Student: The target is a bacterial B12-binding domain-containing protein: MMEEAMKILAPQLRAQKLERKGQIVLGTVRGDIHDIGKNIFKMFAEGAGFEIHDLGVDVNPEDFVRTAIEKNPDVLGLSALLTTTTPEMKIVIDDLQKAGIRGKVKVLLGGNAVTNQFGEEIGADAVALDAVQGVDFCKEWTR

The starting design is an 82-residue minibinder: SKEAEKAAKELEKQDLTKEELKYLYKIYKKFSKKFTKQEKSYKRQYESGIIEYDPQYEELFKFFIYLFKLLRDVVKKKLKKQ

Structure prediction before any mutation:
Amino acid sequence: MMEEAMKILAPQLRAQKLERKGQIVLGTVRGDIHDIGKNIFKMFAEGAGFEIHDLGVDVNPEDFVRTAIEKNPDVLGLSALLTTTTPEMKIVIDDLQKAGIRGKVKVLLGGNAVTNQFGEEIGADAVALDAVQGVDFCKEWTR
Amino acid sequence: SKEAEKAAKELEKQDLTKEELKYLYKIYKKFSKKFTKQEKSYKRQYESGIIEYDPQYEELFKFFIYLFKLLRDVVKKKLKKQ
Repeated sequence: MMEEAMKILAPQLRAQKLERKGQIVLGTVRGDIHDIGKNIFKMFAEGAGFEIHDLGVDVNPEDFVRTAIEKNPDVLGLSALLTTTTPEMKIVIDDLQKAGIRGKVKVLLGGNAVTNQFGEEIGADAVALDAVQGVDFCKEWTR
Repeated sequence: SKEAEKAAKELEKQDLTKEELKYLYKIYKKFSKKFTKQEKSYKRQYESGIIEYDPQYEELFKFFIYLFKLLRDVVKKKLKKQ
């Protein structure tokens, strides 16, 4: 964790040559109010040079989709801590597809209730098992 | 805490421009405040029963608060020398 913070923050934040890494829209899904892991990811992603538009918690699927259309982010990050709220992630992904924009954005899932198998089943681009892995996916996708 | 002090010593050795130092000062100050706010939110949530206490989160927040305050102070000291 500490070495990972150094990699994210110190060497890559040189003011003279930093380019915008990309934009991330982020939120905790509807019915879920847990934000600790999401906020850790947000802080590391900001440190890596990403612009974050954070929708907060208990976010309706339509708000994720509307914001994805308005902001044209590189990544849409969905967080859920509860097994009862992870199905909301599928609703958001399905709604992106219905809106015709699923192929324009990478969908990143996070939270203790989210498994790689679940992410694959619902058609996410990746599941981040921790905040550092999440930032690494975002870097890969926006290279 | 040894990892934080190692990071501060490495930062002290770097030749950084005045503009790079000003940017890093802003960033380190910003993150120290954000992690402090997040630690307070974590405490409220476990005290209210929304989440269970996990000492790993407490240690993580304390480490990053200390790290960014230390890095901020190193940058401030370097700015005074320029």

Where do they meet?

Tutor: The binder's second and third helices cover a largely hydrophobic patch, including target L9, I36, I40, M43 and F44, bordered by polar H34, D35, N39 and E46. All structures here are computed, and the binding effects are predicted from them rather than measured.

Student: The first trial changes binder E to W at position 3 and F to W at position 61. E3 grazes target M2, while F61 rests on target I36 and I40. Should I expect a boost in binding?

Tutor: No, expect a decline. No reliable pose emerges. Tryptophan may be too bulky at 61, but either substitution could be responsible. The starting design remains the parent sequence, the best so far, on which the next trial builds.

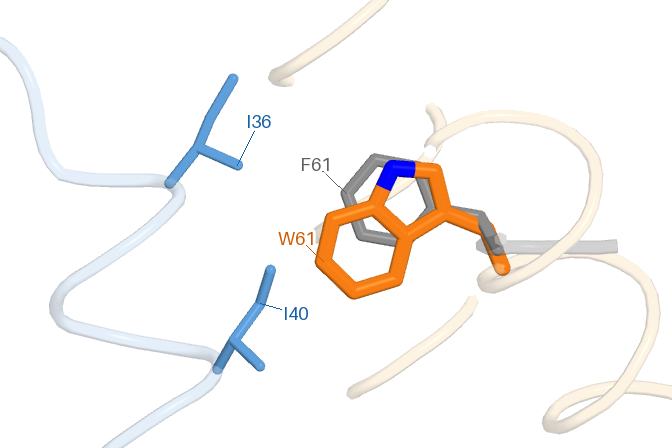
F to W at position 61 beside target I36 and I40, with the old side chain gray, the new one orange and target residues blue. Here and below, any dashes link polar atoms that lie close in one sampled model; the text counts only contacts that most of the models share.

Student: Next come A to F at position 7, Q to I at position 45 and I to V at position 51. Binder A7 has no steady contact, Q45 hydrogen-bonds to target D35 and touches I36, and binder I51 brushes target H34 and I36. Would you expect these to destabilise the complex?

Tutor: Yes, it is likely destabilised, and the pose is uncertain. Isoleucine cannot make glutamine's hydrogen bond, a plausible cost, though the three effects cannot be separated.

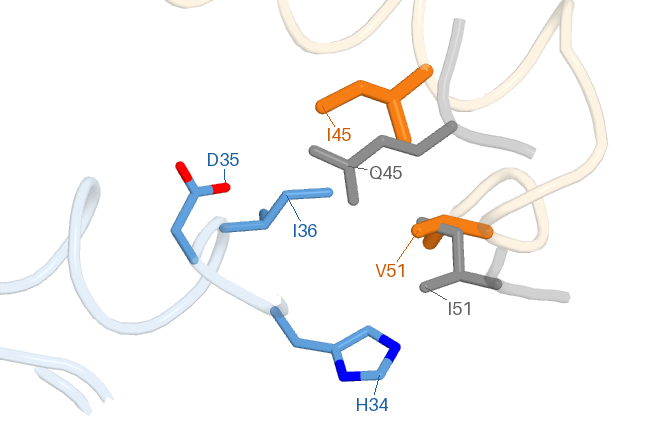
Q to I at position 45 and I to V at position 51, near target H34, D35 and I36.

Student: Binder Y42, in the second helix, lies against target I36. Is Y to L at position 42 tolerated without loss of affinity?

Tutor: No, predicted affinity falls. There is no trustworthy pose to inspect, but leucine may cover I36 less well than a broad ring does.

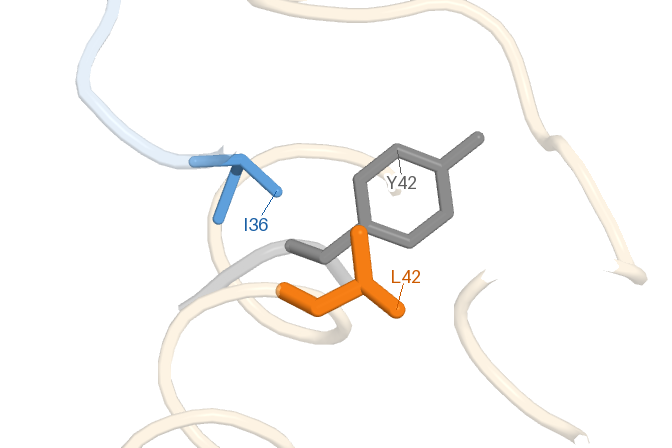
Y to L at position 42, beside target I36.

Student: Binder F64, in the third helix, contacts target A5 and F44. Before I order F to M at position 64, does it hurt binding?

Tutor: No, it is predicted to be essentially neutral. Methionine meets target L9 and F44, and binder L60 picks up target I40. A flexible hydrophobic chain seems able to stand in for the ring, but the parent sequence keeps F64.

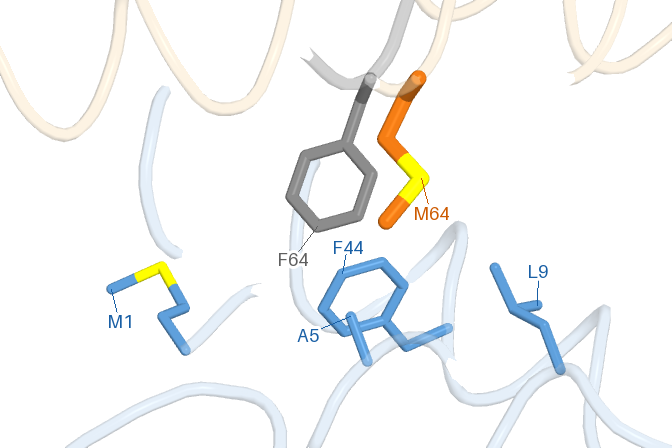
F to M at position 64, among target M1, A5, L9 and F44.

Student: Binder S41, in the second helix, skims target D35 and I36. Should S to T at position 41 boost binding?

Tutor: No, expect a decline. The binder cannot be placed reliably. Threonine's extra methyl might crowd this edge or suit the helix poorly.

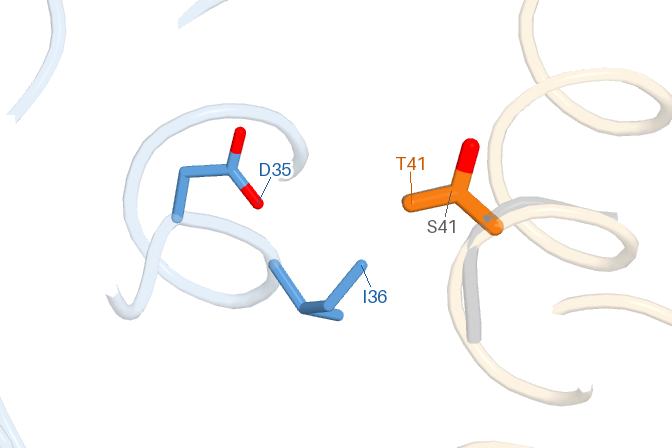
S to T at position 41, near target D35 and I36.

Student: Binder loop residue I51 only just reaches target H34 and I36. Would I to M at position 51 destabilise the complex?

Tutor: No, it is likely stabilised. Methionine settles against target I36, and binder I50 gains a backbone hydrogen bond to target H34. The longer, unbranched chain may let the loop sit better. M51 enters the parent sequence.

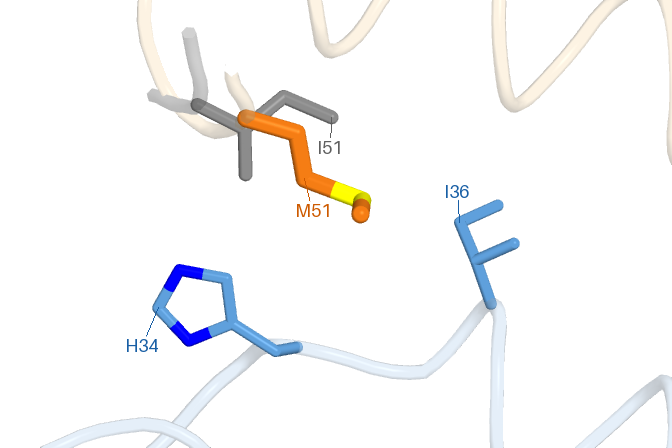
I to M at position 51, beside target H34 and I36.

Student: Now take E to D at position 3, Q to R at position 45 and I to M at position 50. Binder E3 grazes target M6, Q45 engages target D35 and I36, and I50 has that backbone bond. Are these tolerated?

Tutor: No, predicted affinity drops sharply, with no dependable pose. Arginine might look attractive near an aspartate, yet both trials replacing Q45 fare worse. Glutamine's fit may matter, although each trial includes other substitutions.

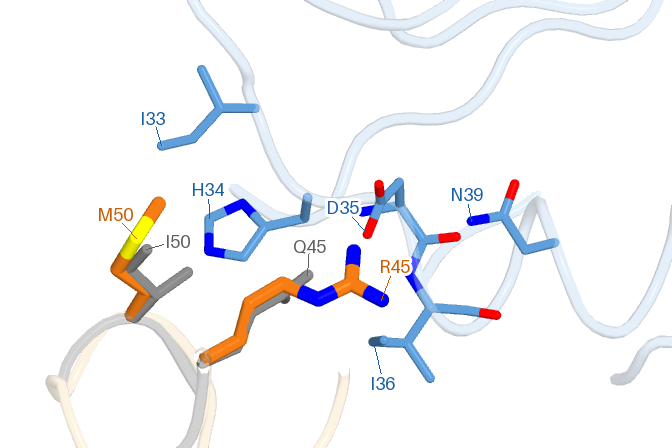
Q to R at position 45 and I to M at position 50, overlaid on the earlier pose near target H34, D35 and I36.

Student: Binder F64 now touches target A5, L9 and F44. Before I put F to I at position 64 on the order sheet, does it hurt?

Tutor: Yes, modelled binding suffers badly, and the pose is unresolved. Since methionine is tolerated, aromaticity seems dispensable. Isoleucine, shorter and branched near the backbone, probably has an unsuitable shape.

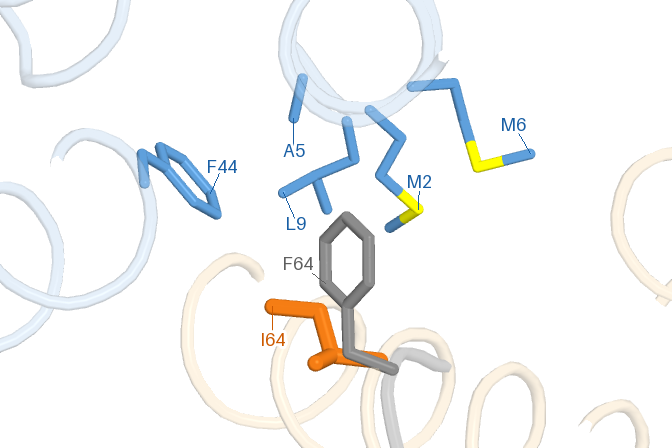
F to I at position 64, overlaid on the earlier pose near target A5, L9 and F44.

Student: What about Q to L at position 38 with M to Y at position 51? Binder Q38 hydrogen-bonds to target N39 and touches M43, while binder M51 leans on target I36. Should I expect a boost?

Tutor: Yes, a boost is likely. L38 lies against target N39 and I40. Y51 contacts target H34, I36 and L81 and hydrogen-bonds to the backbone of D35 and I36. Binder I50 and L60 also gain target I33 and I40, respectively. Tyrosine's ring and hydroxyl seem suited to this mixed surface, but leucine may contribute too. Both carry forward.

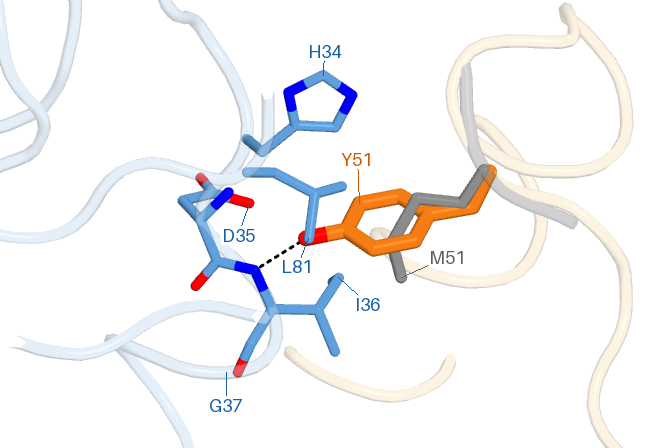
M to Y at position 51, among target H34, D35, I36, G37 and L81.

Student: Next are Y to E at position 28, L to V at position 38 and F to P at position 61. Binder Y28 touches target Q12 and hydrogen-bonds to its backbone, L38 meets target N39 and I40, and F61 also meets I40. Would these destabilise the complex?

Tutor: Yes, that is likely. V38 touches target I40 and M43, but E28 and P61 have no steady partners. Losing two rings and putting proline in a helix probably outweighs the contacts gained elsewhere.

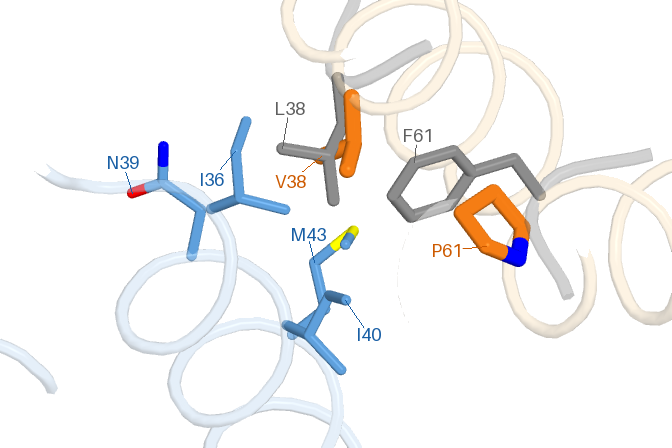
L to V at position 38 and F to P at position 61, near target I36, N39, I40 and M43.

Student: Binder F35, in the second helix, sits against target M43. Is F to Y at position 35 tolerated?

Tutor: No, a large loss of affinity is predicted. Tyrosine still meets M43, but binder I50 loses target I33 and H34, and binder Y57 loses target I36. Accommodating a hydroxyl in hydrophobic surroundings may shift the binder.

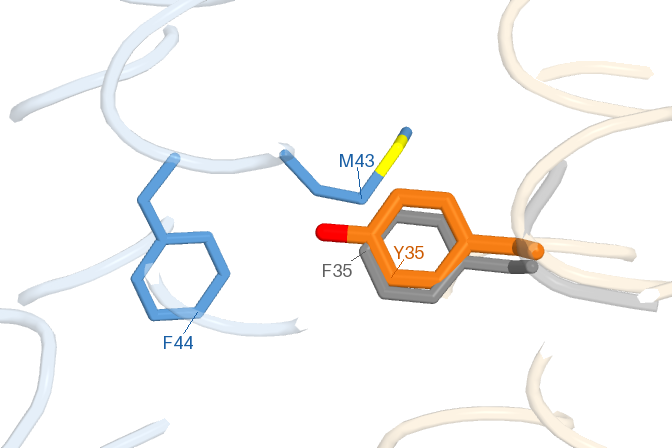
F to Y at position 35, beside target M43 and F44.

Student: Binder I27, earlier in that helix, hardly reaches target Q12. Before I order I to R at position 27, does it hurt binding?

Tutor: No, it is predicted to help. Arginine lies along target Q12, hydrogen-bonding to it and to the backbone of Q12, R14 and Q16. Binder E20 and Y23 gain packing on that target loop, while binder I50 and F68 lose contacts. A long hydrogen-bond donor probably suits the exposed carbonyls. R27 joins the parent sequence.

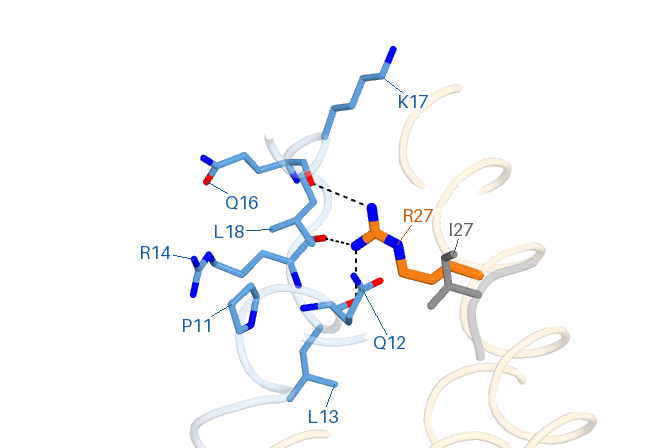
I to R at position 27, near target Q12, R14 and Q16.

Student: Then come Q to E at position 14, Y to F at position 28 and Q to S at position 56. Neither binder glutamine has a steady contact, while Y28 now touches target L13 and hydrogen-bonds to its backbone. Should I expect stronger binding?

Tutor: Yes, a gain is predicted. F28 keeps L13, E14 brushes target R14, and S56 has no steady partner. Binder R27 loses its bond to target Q16. Charge attraction might help, but the contacts do not clearly explain the gain. All three are kept.

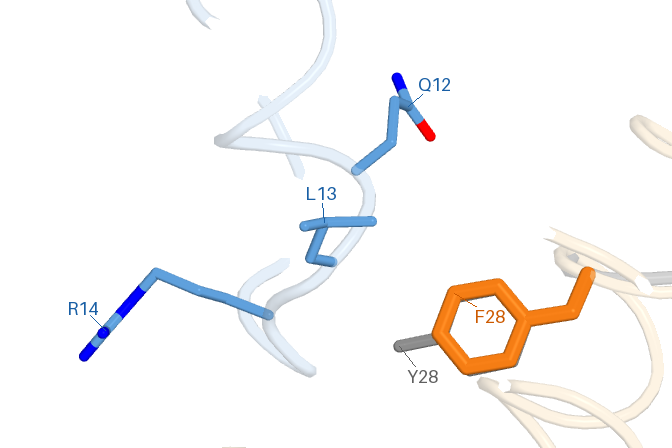
Y to F at position 28, beside target Q12, L13 and R14.

Student: Binder E52, in the loop, and K78, in the third helix, lack steady target contacts. Would E to P at position 52 with K to R at position 78 destabilise the complex?

Tutor: Yes, it is likely destabilised severely. Neither new residue engages the target, but binder Y51 loses its bonds to the backbone of target D35 and I36. Proline may distort the loop next door, though its effect is not isolated.

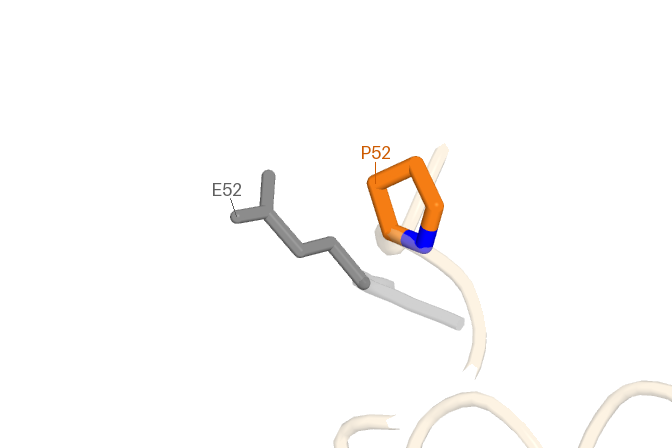
E to P at position 52, with no target residue close enough to draw.

Student: Binder Y66, in the third helix, also has no lasting contact. Is Y to E at position 66 tolerated?

Tutor: Yes, with predicted affinity about unchanged. Glutamate stays off the interface, which may be why, although binder I50 regains target I33. The parent sequence keeps Y66.

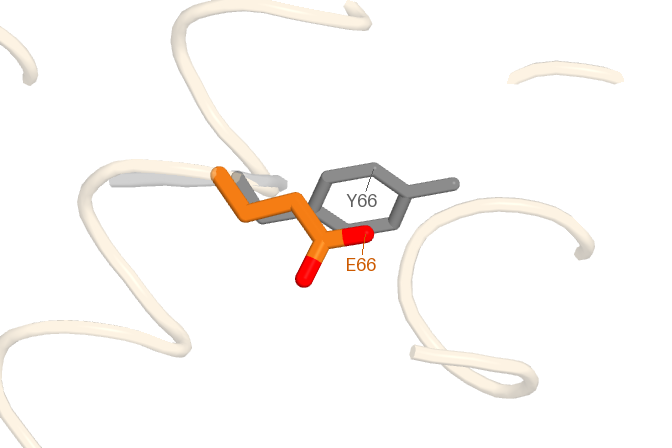
Y to E at position 66, with no target residue nearby.

Student: Binder K34, in the second helix, touches target M43 and forms a salt bridge with E46. Before I order K to G at position 34, does it hurt?

Tutor: No, expect it to be essentially neutral. Glycine only grazes M43, the bridge disappears, and binder Y23 loses target A15. The bridge may add little because water competes for such charges. K34 stays.

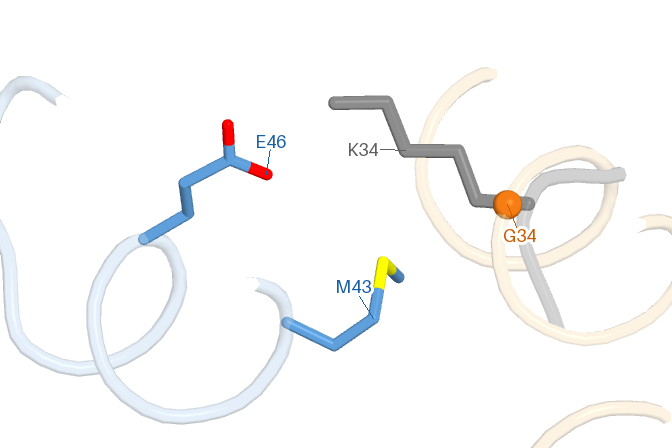
K to G at position 34, beside target M43 and E46.

Student: Binder K22, in the same helix, has no steady partner on the target. Should K to E at position 22 boost binding?

Tutor: No, expect no change. Glutamate finds no partner either, so the charge here probably matters little. It is not carried forward.

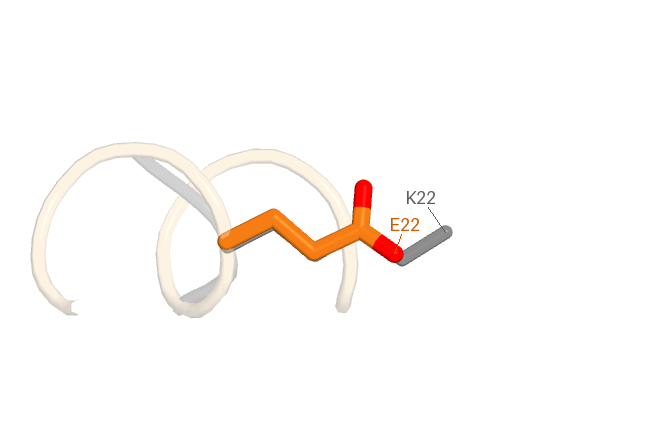
K to E at position 22, with no target residue in range.

Student: Which design comes out best overall?

Tutor: The one carrying E14, R27, F28, L38, Y51 and S56: SKEAEKAAKELEKEDLTKEELKYLYKRFKKFSKKFTKLEKSYKRQYESGIYEYDPSYEELFKFFIYLFKLLRDVVKKKLKKQ

It is predicted to bind far better than the start, and its interface is modelled with confidence.

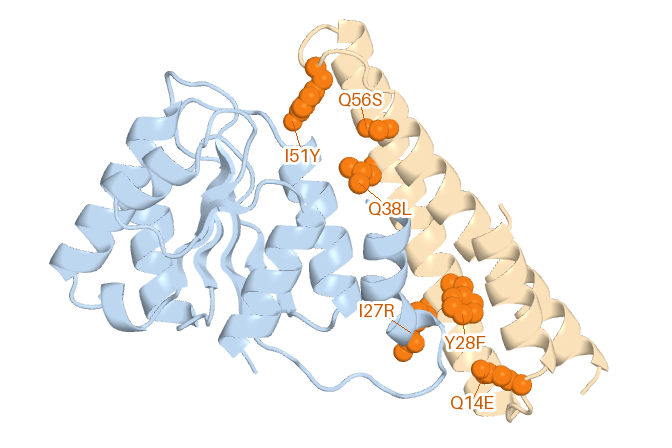
The final complex, with the target pale blue, the binder pale orange and side chains that differ from the start as orange spheres.

Student: So what does this target want from a binder?

Tutor: The predictions favor a hydrophobic core, with binder F31 and F35 on target M43, binder L38, Y57, L60 and F61 around target I40, and phenylalanine or methionine at 64 against target L9 and F44. At one edge they favor binder Y42, Q45 and Y51 around target I36, the last two adding hydrogen bonds. At the other, they favor arginine at 27 reaching the backbone of target Q12 and R14.

They disfavor a hydroxyl on the ring at 35, threonine at 41, leucine at 42 and isoleucine at 64. Combined substitutions also suggest caution about replacing Q45 or F61, or placing proline beside Y51. Binder positions 22, 34 and 66 appear more forgiving.